# Side-chain swaps in a minibinder for macrophage migration inhibitory factor

The target, macrophage migration inhibitory factor from Patiria miniata: MPLCDIQTNIDNGDISKEFVLQLGHIISHHTSGKASTVRVRAGVRMFMGAGPTSAPLMLIQLHGGFTDGDTNKQICEAIIQCSTKELGIREDRISLVFHYLPPTHVGWSGGRLVADVLPETRLRQLMGGADS

The starting design, an 86-residue minibinder: SSSEREIRRVLKFMEDAERNFESEMSELEKEFEEALDKIRSDPSLSGEERKKLIKEAKRTYREIRDFLVAIYQLMMAQYLEYLRDD

The predicted pose of the binder on its target:
Amino acid sequence: MPLCDIQTNIDNGDISKEFVLQLGHIISHHTSGKASTVRVRAGVRMFMGAGPTSAPLMLIQLHGGFTDGDTNKQICEAIIQCSTKELGIREDRISLVFHYLPPTHVGWSGGRLVADVLPETRLRQLMGGADS
Amino acid sequence: SSSEREIRRVLKFMEDAERNFESEMSELEKEFEEALDKIRSDPSLSGEERKKLIKEAKRTYREIRDFLVAIYQLMMAQYLEYLRDD
């Protein structure tokens, strides 16, 4: 389950709910339809060191199994394009970082881990997990 | 215009989410039936071992199903909230 955390100095009222849904869909599309959570902190007082102005800037942090460089490039391109088109922010003021989270480091309801419900291990889990 | 285009886009996202959910559920059902078949046909299992493994397979199936349903409901709730707000 990918997590997407966004921080930006763009005001909350200038970020549409539909933009947030578009980012979630982009991530889902490139991660085999996995649901993703997109969270936005808007109106943050933040600066880039190379241009510490009040011009729009955005930090995008993706957490998940992002281990394939070609997939990551496609996600990055799509998210940057969506951000520049919808928000008018310059590409050189968008920072996008991929963080690897192994499935054993992501929890969900009922005290379970994402690792417990992965598609690639489901048959083994159904047979009692001991068929090693 | 703009609002109508945004609404149509979100409806498309909902269709994609539904299609993916149906595919995931279909795969889970196939995996569950395969697991049951393997447990039922394993000659090394006693009757008690077989009964226990079938019970555990059913429990694990329900847990995975409930996870997939919860994810689908979360995605759909986000889309529906947008459509109801405007």

The site comprised the target's helix around Leu21 and His25, the loop from Ser32 to Ser36, a strand bearing Trp108, and the stretch from Asp116 to Met127. Structures and binding effects alike were predicted, never measured.

Every swap was made in the two-helix binder. Each mutant was compared with the parent sequence, meaning the best design up to that point.

## Phe13Asn and Ile71Lys

The starting design had no reliable pose, so neither Phe13 (first helix) nor Ile71 (second helix) had assignable contacts. The verdict on Phe13Asn with Ile71Lys was a predicted loss. The mutant also lacked a credible pose, leaving the result unexplained.

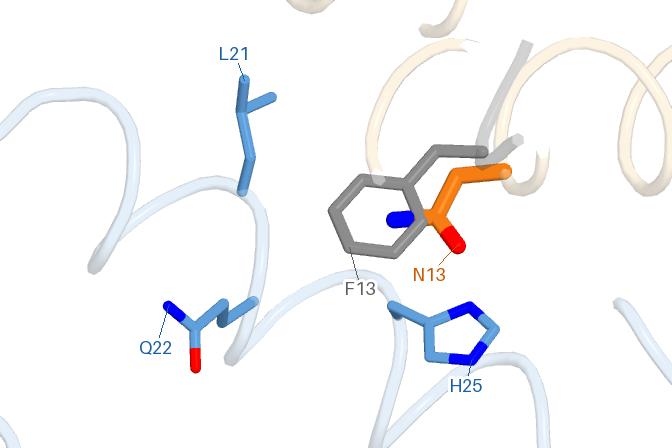
Phe13Asn near target Leu21, Gln22 and His25, with the old side chain gray, the new one orange and target residues blue. The close-ups each come from a single predicted structure, whose polar contacts are dashed; the description keeps to bonds found in a majority of the models.

## Glu6Gln, Glu31Tyr and Glu34Arg

These swaps replaced three first-helix glutamates whose partners were unknown. With all three, the complex was expected to be less stable. Again, no dependable pose emerged to suggest why.

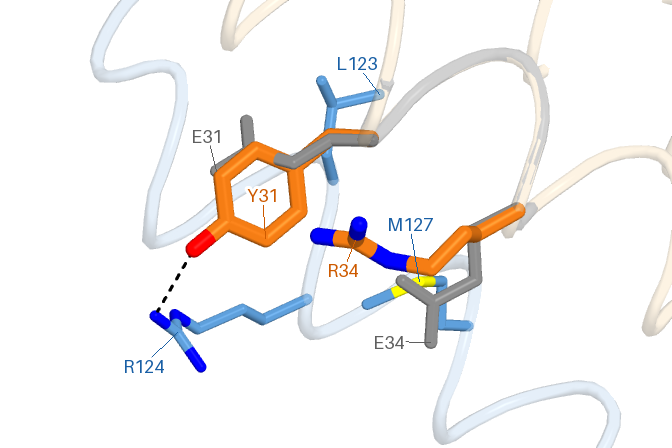
Glu31Tyr and Glu34Arg near target Leu123, Arg124 and Met127, with the old binder overlaid on the new pose.

## Thr60Gln and Ile64Thr

Thr60 and Ile64 lay a turn apart on the second helix, without established contacts. According to the model, the swaps increased binding, and the mutant became the parent sequence.

A defined pose appeared, with Gln60 and Thr64 each hydrogen-bonding to the backbone of target Val117 and resting against Pro119. Polar side chains probably suited this exposed backbone, though neither swap was tested alone.

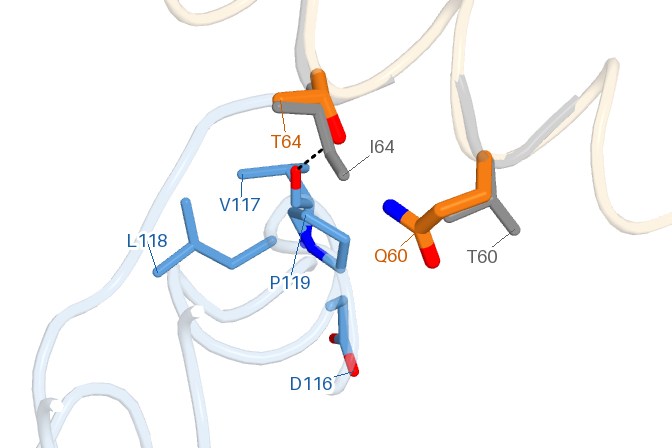
Thr60Gln and Ile64Thr near target Val117 and Pro119, with the old binder overlaid on the new pose.

## Glu24Leu and Asp85Ser

Glu24, in the first helix, formed a salt bridge with target Arg122, and Asp85, ending the second, formed another with Lys17. Prediction placed the mutant far below the parent sequence. Its pose became uncertain, possibly because two charge pairs vanished together.

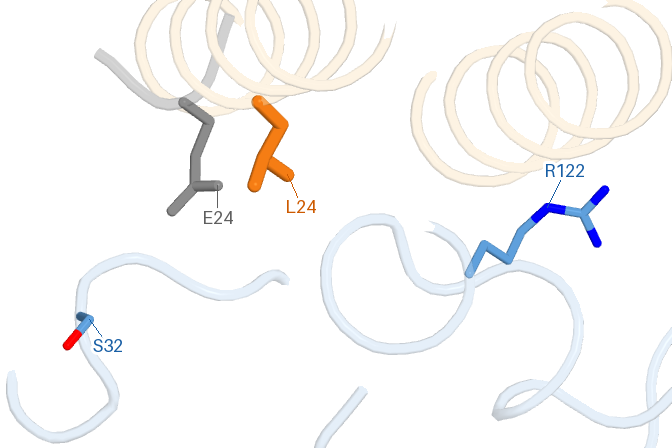
Glu24Leu near target Ser32 and Arg122.

## Glu24Tyr and Gln78Asp

Glu24 paired with target Arg122, while second-helix Gln78 grazed Leu21. The computed verdict was a large loss. No reliable pose remained. Removing Glu24 or putting a charge near a target leucine could have contributed.

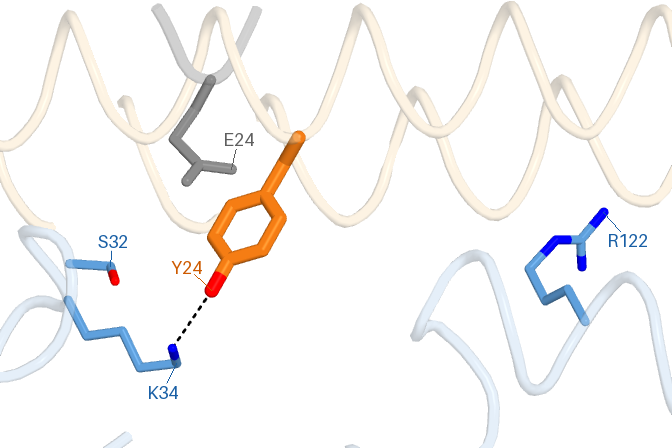
Glu24Tyr near target Ser32, Lys34 and Arg122.

## Glu63Leu and Ile71Gln

On the second helix, Glu63 made a salt bridge with target Arg112, and Ile71 touched Met1, Ala35 and Trp108. With both swaps, the complex was expected to be more stable, so this became the parent sequence.

Leu63 lay against target Arg112 and Val117. Gln71 kept contact with Ala35 and hydrogen-bonded to its backbone. That bond and the new nonpolar contact plausibly outweighed the lost salt bridge.

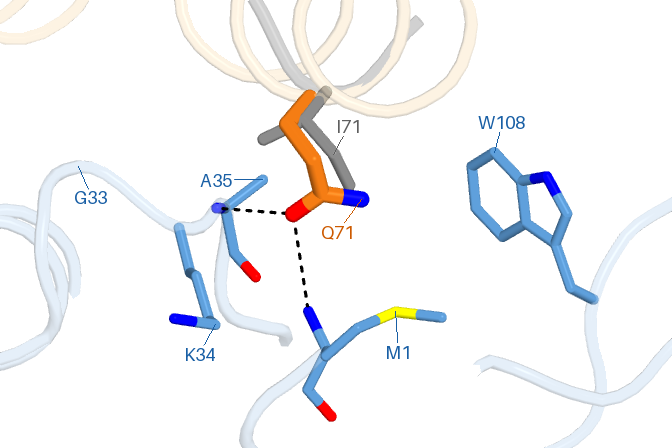
Ile71Gln near target Met1, Ala35 and Trp108.

## Phe67Asn and Gln71Tyr

Second-helix Phe67 nestled among target Met1, Trp108, Val114, Val117 and Leu118, and Gln71 held the Ala35 backbone. In the model, these swaps sharply decreased binding. The pose was no longer trustworthy. Asparagine probably covered the hydrophobic patch poorly, and tyrosine may not have fitted where glutamine did.

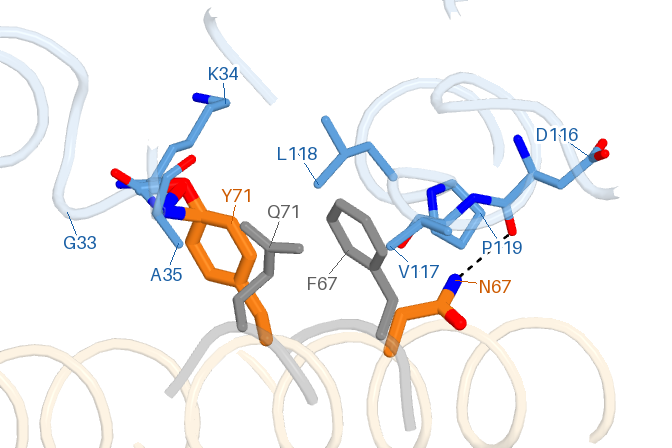
Phe67Asn and Gln71Tyr near target Ala35, Val117 and Leu118.

## Glu24Ile, Leu28Phe and Glu31Leu

Along the first helix, Glu24 and Glu31 both formed salt bridges with target Arg122, which Leu28 brushed. The prediction put this mutant below the parent sequence.

Ile24 met target Ser32, Phe28 and Leu31 both reached Pro119 and Leu123, and Leu31 also touched Arg124. Binder Gln60 gained a bond to the target's Asp116 backbone, but Phe67 lost Leu118. The added contacts apparently did not repay the lost charge pairs.

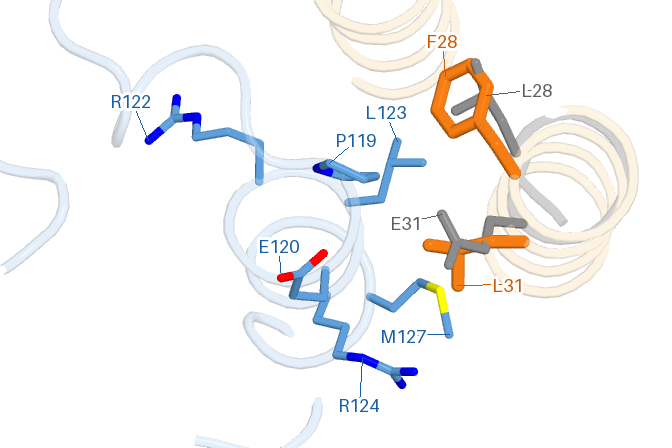
Glu31Leu and Leu28Phe near target Pro119, Arg122, Leu123 and Arg124.

## Val10Leu, Leu28Gln and Gln71Trp

First-helix Val10 touched target Leu21, Leu28 skimmed Arg122, and Gln71 bonded to the Ala35 backbone. The predicted verdict was a heavy loss. The model could not place the mutant reliably. A bulky ring at 71 was again a suspect, though three positions had changed.

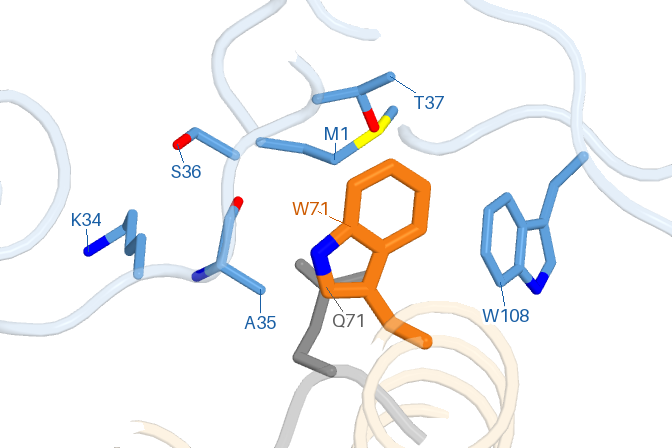
Gln71Trp near target Lys34, Ala35 and Trp108.

## Asn20Arg and Phe67Tyr

First-helix Asn20 rested on target Gly33, and Phe67 occupied the patch around Trp108. With these swaps, the complex was expected to be less stable.

Arg20 still touched target Gly33, but Tyr67 kept only Trp108 and Val117, and binder Arg9 lost a salt bridge to target Glu86. The reduced contact may have mattered.

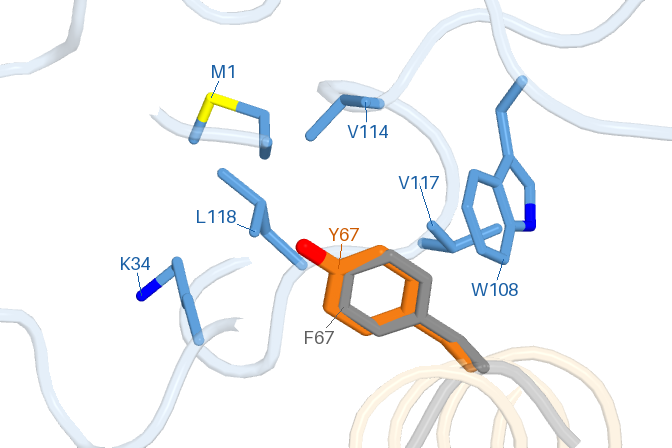
Phe67Tyr near target Trp108, Val114, Val117 and Leu118.

## Phe67Tyr and Asp86Trp

Phe67 sat in the same patch, while the binder's terminal Asp86 just reached target Lys17. According to the model, the pair decreased binding.

Tyr67 retained target Trp108, Val117 and Leu118 but not Met1 or Val114, and Trp86 found no steady partner. Tyrosine perhaps fitted this parent's pose less snugly, but its effect was not isolated.

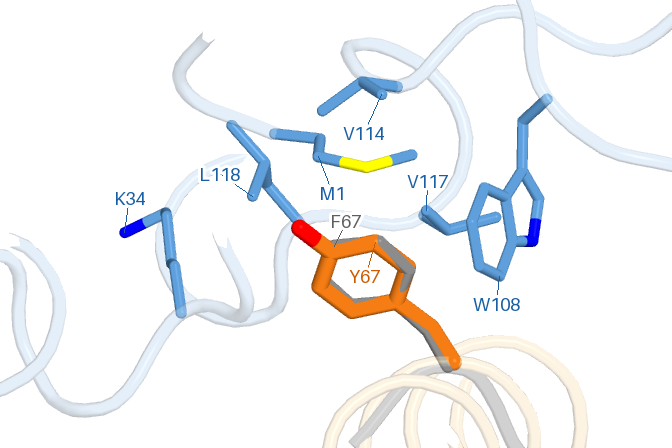
Phe67Tyr near target Met1, Trp108, Val117 and Leu118.

## Glu6Arg, Asn20Ile and Asp86Asn

First-helix Glu6 pressed against the like-charged target Glu18, Asn20 touched Gly33, and Asp86 grazed Lys17. Prediction placed the mutant far above the parent sequence, which it replaced.

Arg6 lay against target Glu18, Ile20 moved onto His29 and Ser32, and Asn86 had no stable contact. Binder Asp16 gained a hydrogen bond to target His29, and Met75 reached Ser28. Relieved repulsion and better packing probably combined, in unknown shares.

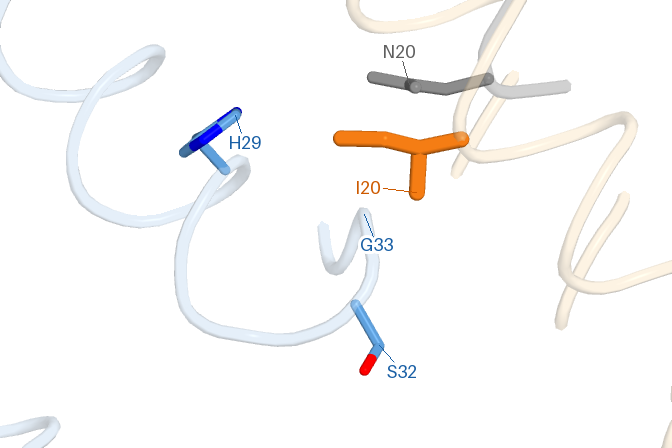
Asn20Ile near target His29, Ser32 and Gly33.

## Glu31Asp and Phe67Tyr

In the new parent sequence, Glu31 paired with target Arg124, and Phe67 touched Trp108 and Val117. The computed verdict was roughly neutral, and the parent stayed.

Asp31 preserved the salt bridge, while Tyr67 kept both contacts and added target Leu118. Retaining the charge and the ring seemed sufficient here, so tyrosine was not always costly.

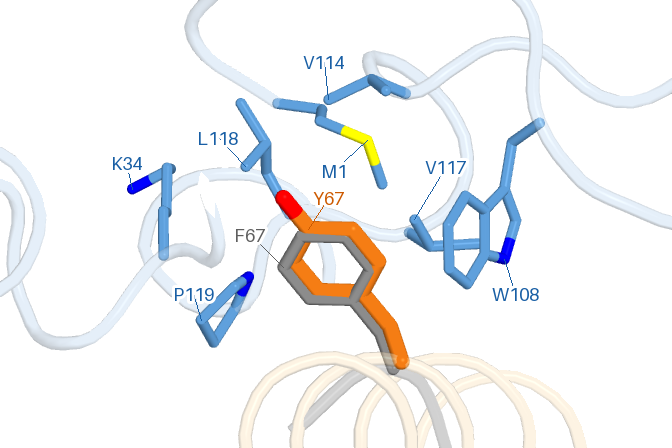
Phe67Tyr near target Trp108, Val117 and Leu118.

## Glu24Phe and Met75Tyr

Glu24 now only brushed target Ser32, and second-helix Met75 lay across Ser28 and Ala35. With both swaps, the complex was expected to be much less stable. No convincing pose survived. The rings may have crowded the target loop; a lost salt bridge could not be the explanation this time.

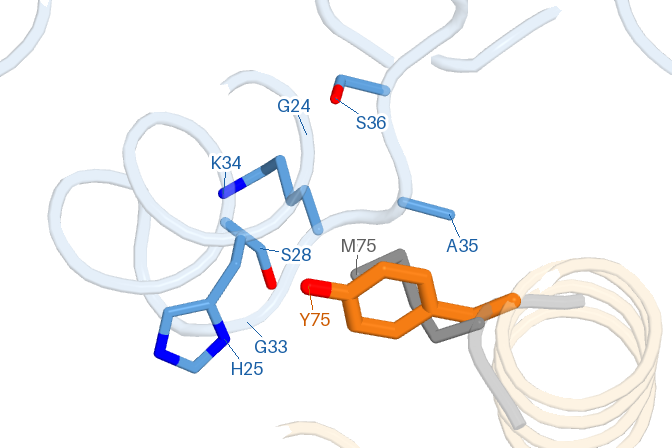
Met75Tyr near target His25, Ser28 and Ala35.

## Arg6Val, Val10Ala and Phe32Trp

On the first helix, Arg6 touched target Glu18, Val10 skimmed Glu18 and Leu21, and Phe32 grazed Leu123. The model indicated that these swaps decreased binding.

Val6 scarcely reached target Glu18, Ala10 had no steady contact, and Trp32 remained marginal. Binder Tyr82 also lost Glu18. The shorter side chains likely loosened this end of the interface.

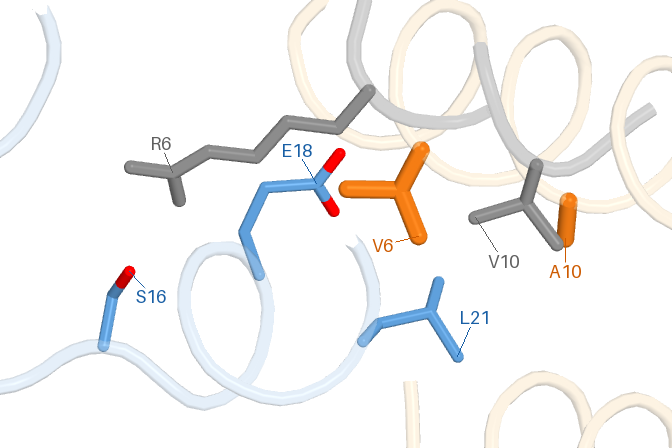
Arg6Val and Val10Ala near target Glu18 and Leu21.

## Glu24His, Thr64Met and Phe67Val

Glu24 brushed target Ser32, Thr64 rested on Pro119, and Phe67 covered Trp108 and Val117. The prediction put the mutant far below the parent sequence.

His24 touched target Ser32 and Met64 added Leu123, but Val67 kept only Val117. Binder Ala70 also lost target Trp108, Ile20 lost Ser32, and Asp16 lost its bond to His29. Removing the ring at 67 may have unseated both helices.

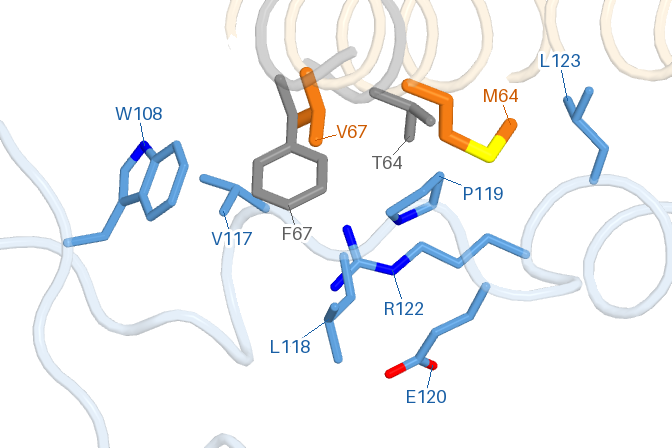
Thr64Met and Phe67Val near target Trp108, Val117, Pro119 and Leu123.

## Arg9Glu, Leu63Tyr and Gln71Trp

First-helix Arg9 formed a salt bridge with target Glu18 and touched Gln22. Leu63 skimmed target Arg112, Asp116 and Val117, while Gln71 contacted Lys34 and bonded to the Ala35 backbone. The predicted verdict was a large loss. The pose became unreliable, plausibly through repulsion from Glu18 and excess bulk at 71.

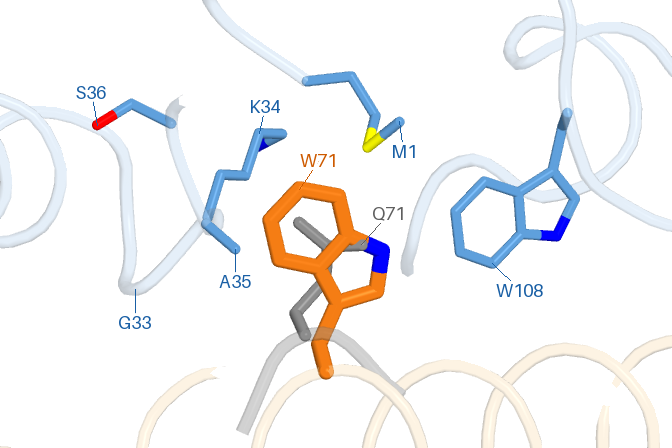
Gln71Trp near target Lys34, Ala35 and Trp108, with the mutant overlaid on the earlier design's pose.

## Arg9Leu, Ala57Ile and Met75Tyr

Arg9 paired with target Glu18, second-helix Ala57 grazed Leu123 and Leu126, and Met75 touched Ser28 and Ala35. With these swaps, the complex was expected to be much less stable.

Leu9 kept only target Gln22, although binder Arg6 took up a salt bridge with Glu18. Ile57 met target Leu126 and Met127. Tyr75 hydrogen-bonded to His25 and touched Ser28 and Gly33, but left Ala35. These exchanges did not clearly explain so large a drop.

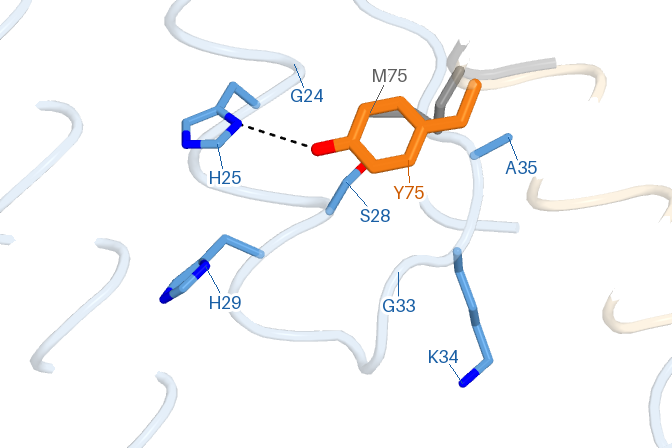
Met75Tyr near target His25, Ser28, Gly33 and Ala35.

## What this target wants from a binder

The best design carried Glu6Arg, Asn20Ile, Thr60Gln, Glu63Leu, Ile64Thr, Ile71Gln and Asp86Asn. Its predicted binding far exceeded the start's, with a confidently modelled interface.

Its sequence: SSSERRIRRVLKFMEDAERIFESEMSELEKEFEEALDKIRSDPSLSGEERKKLIKEAKRQYRLTRDFLVAQYQLMMAQYLEYLRDN

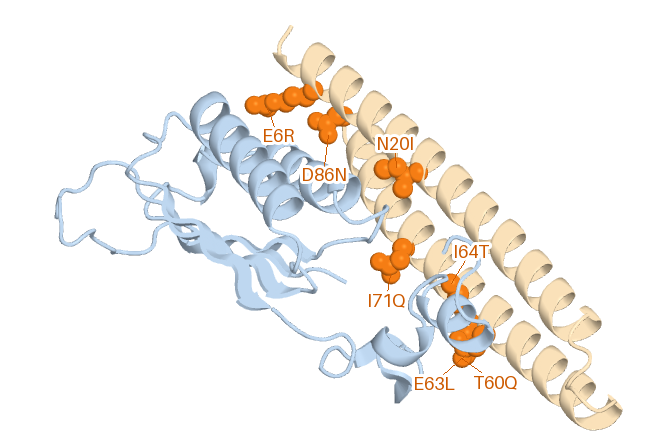
The final complex, with the target pale blue, the binder pale orange and side chains that differ from the start as orange spheres.

On the first helix, the predictions favored arginines at 6 and 9 facing target Glu18, and an acid at 31 for target Arg124. Between them, binder Phe13 covered target Leu21, Gln22 and His25, while Asp16 bonded to His29 and nonpolar Ile20 lay against it.

On the second helix, they favored Gln60 and Thr64 by target Arg122 and Pro119, an aromatic ring at 67 over Trp108 and Val117, and glutamine at 71 for the Ala35 backbone. Flexible Met75 suited target Ser28 and Ala35, and binder Tyr79 and Tyr82 covered target Leu21.

The predictions argued against acids facing target Glu18, small side chains at binder position 67, and aromatic rings at 71 or 75. Every mutant replacing binder Glu24 also fared worse, for reasons its contacts did not fully explain. Because swaps always came in groups, these preferences remained inferences.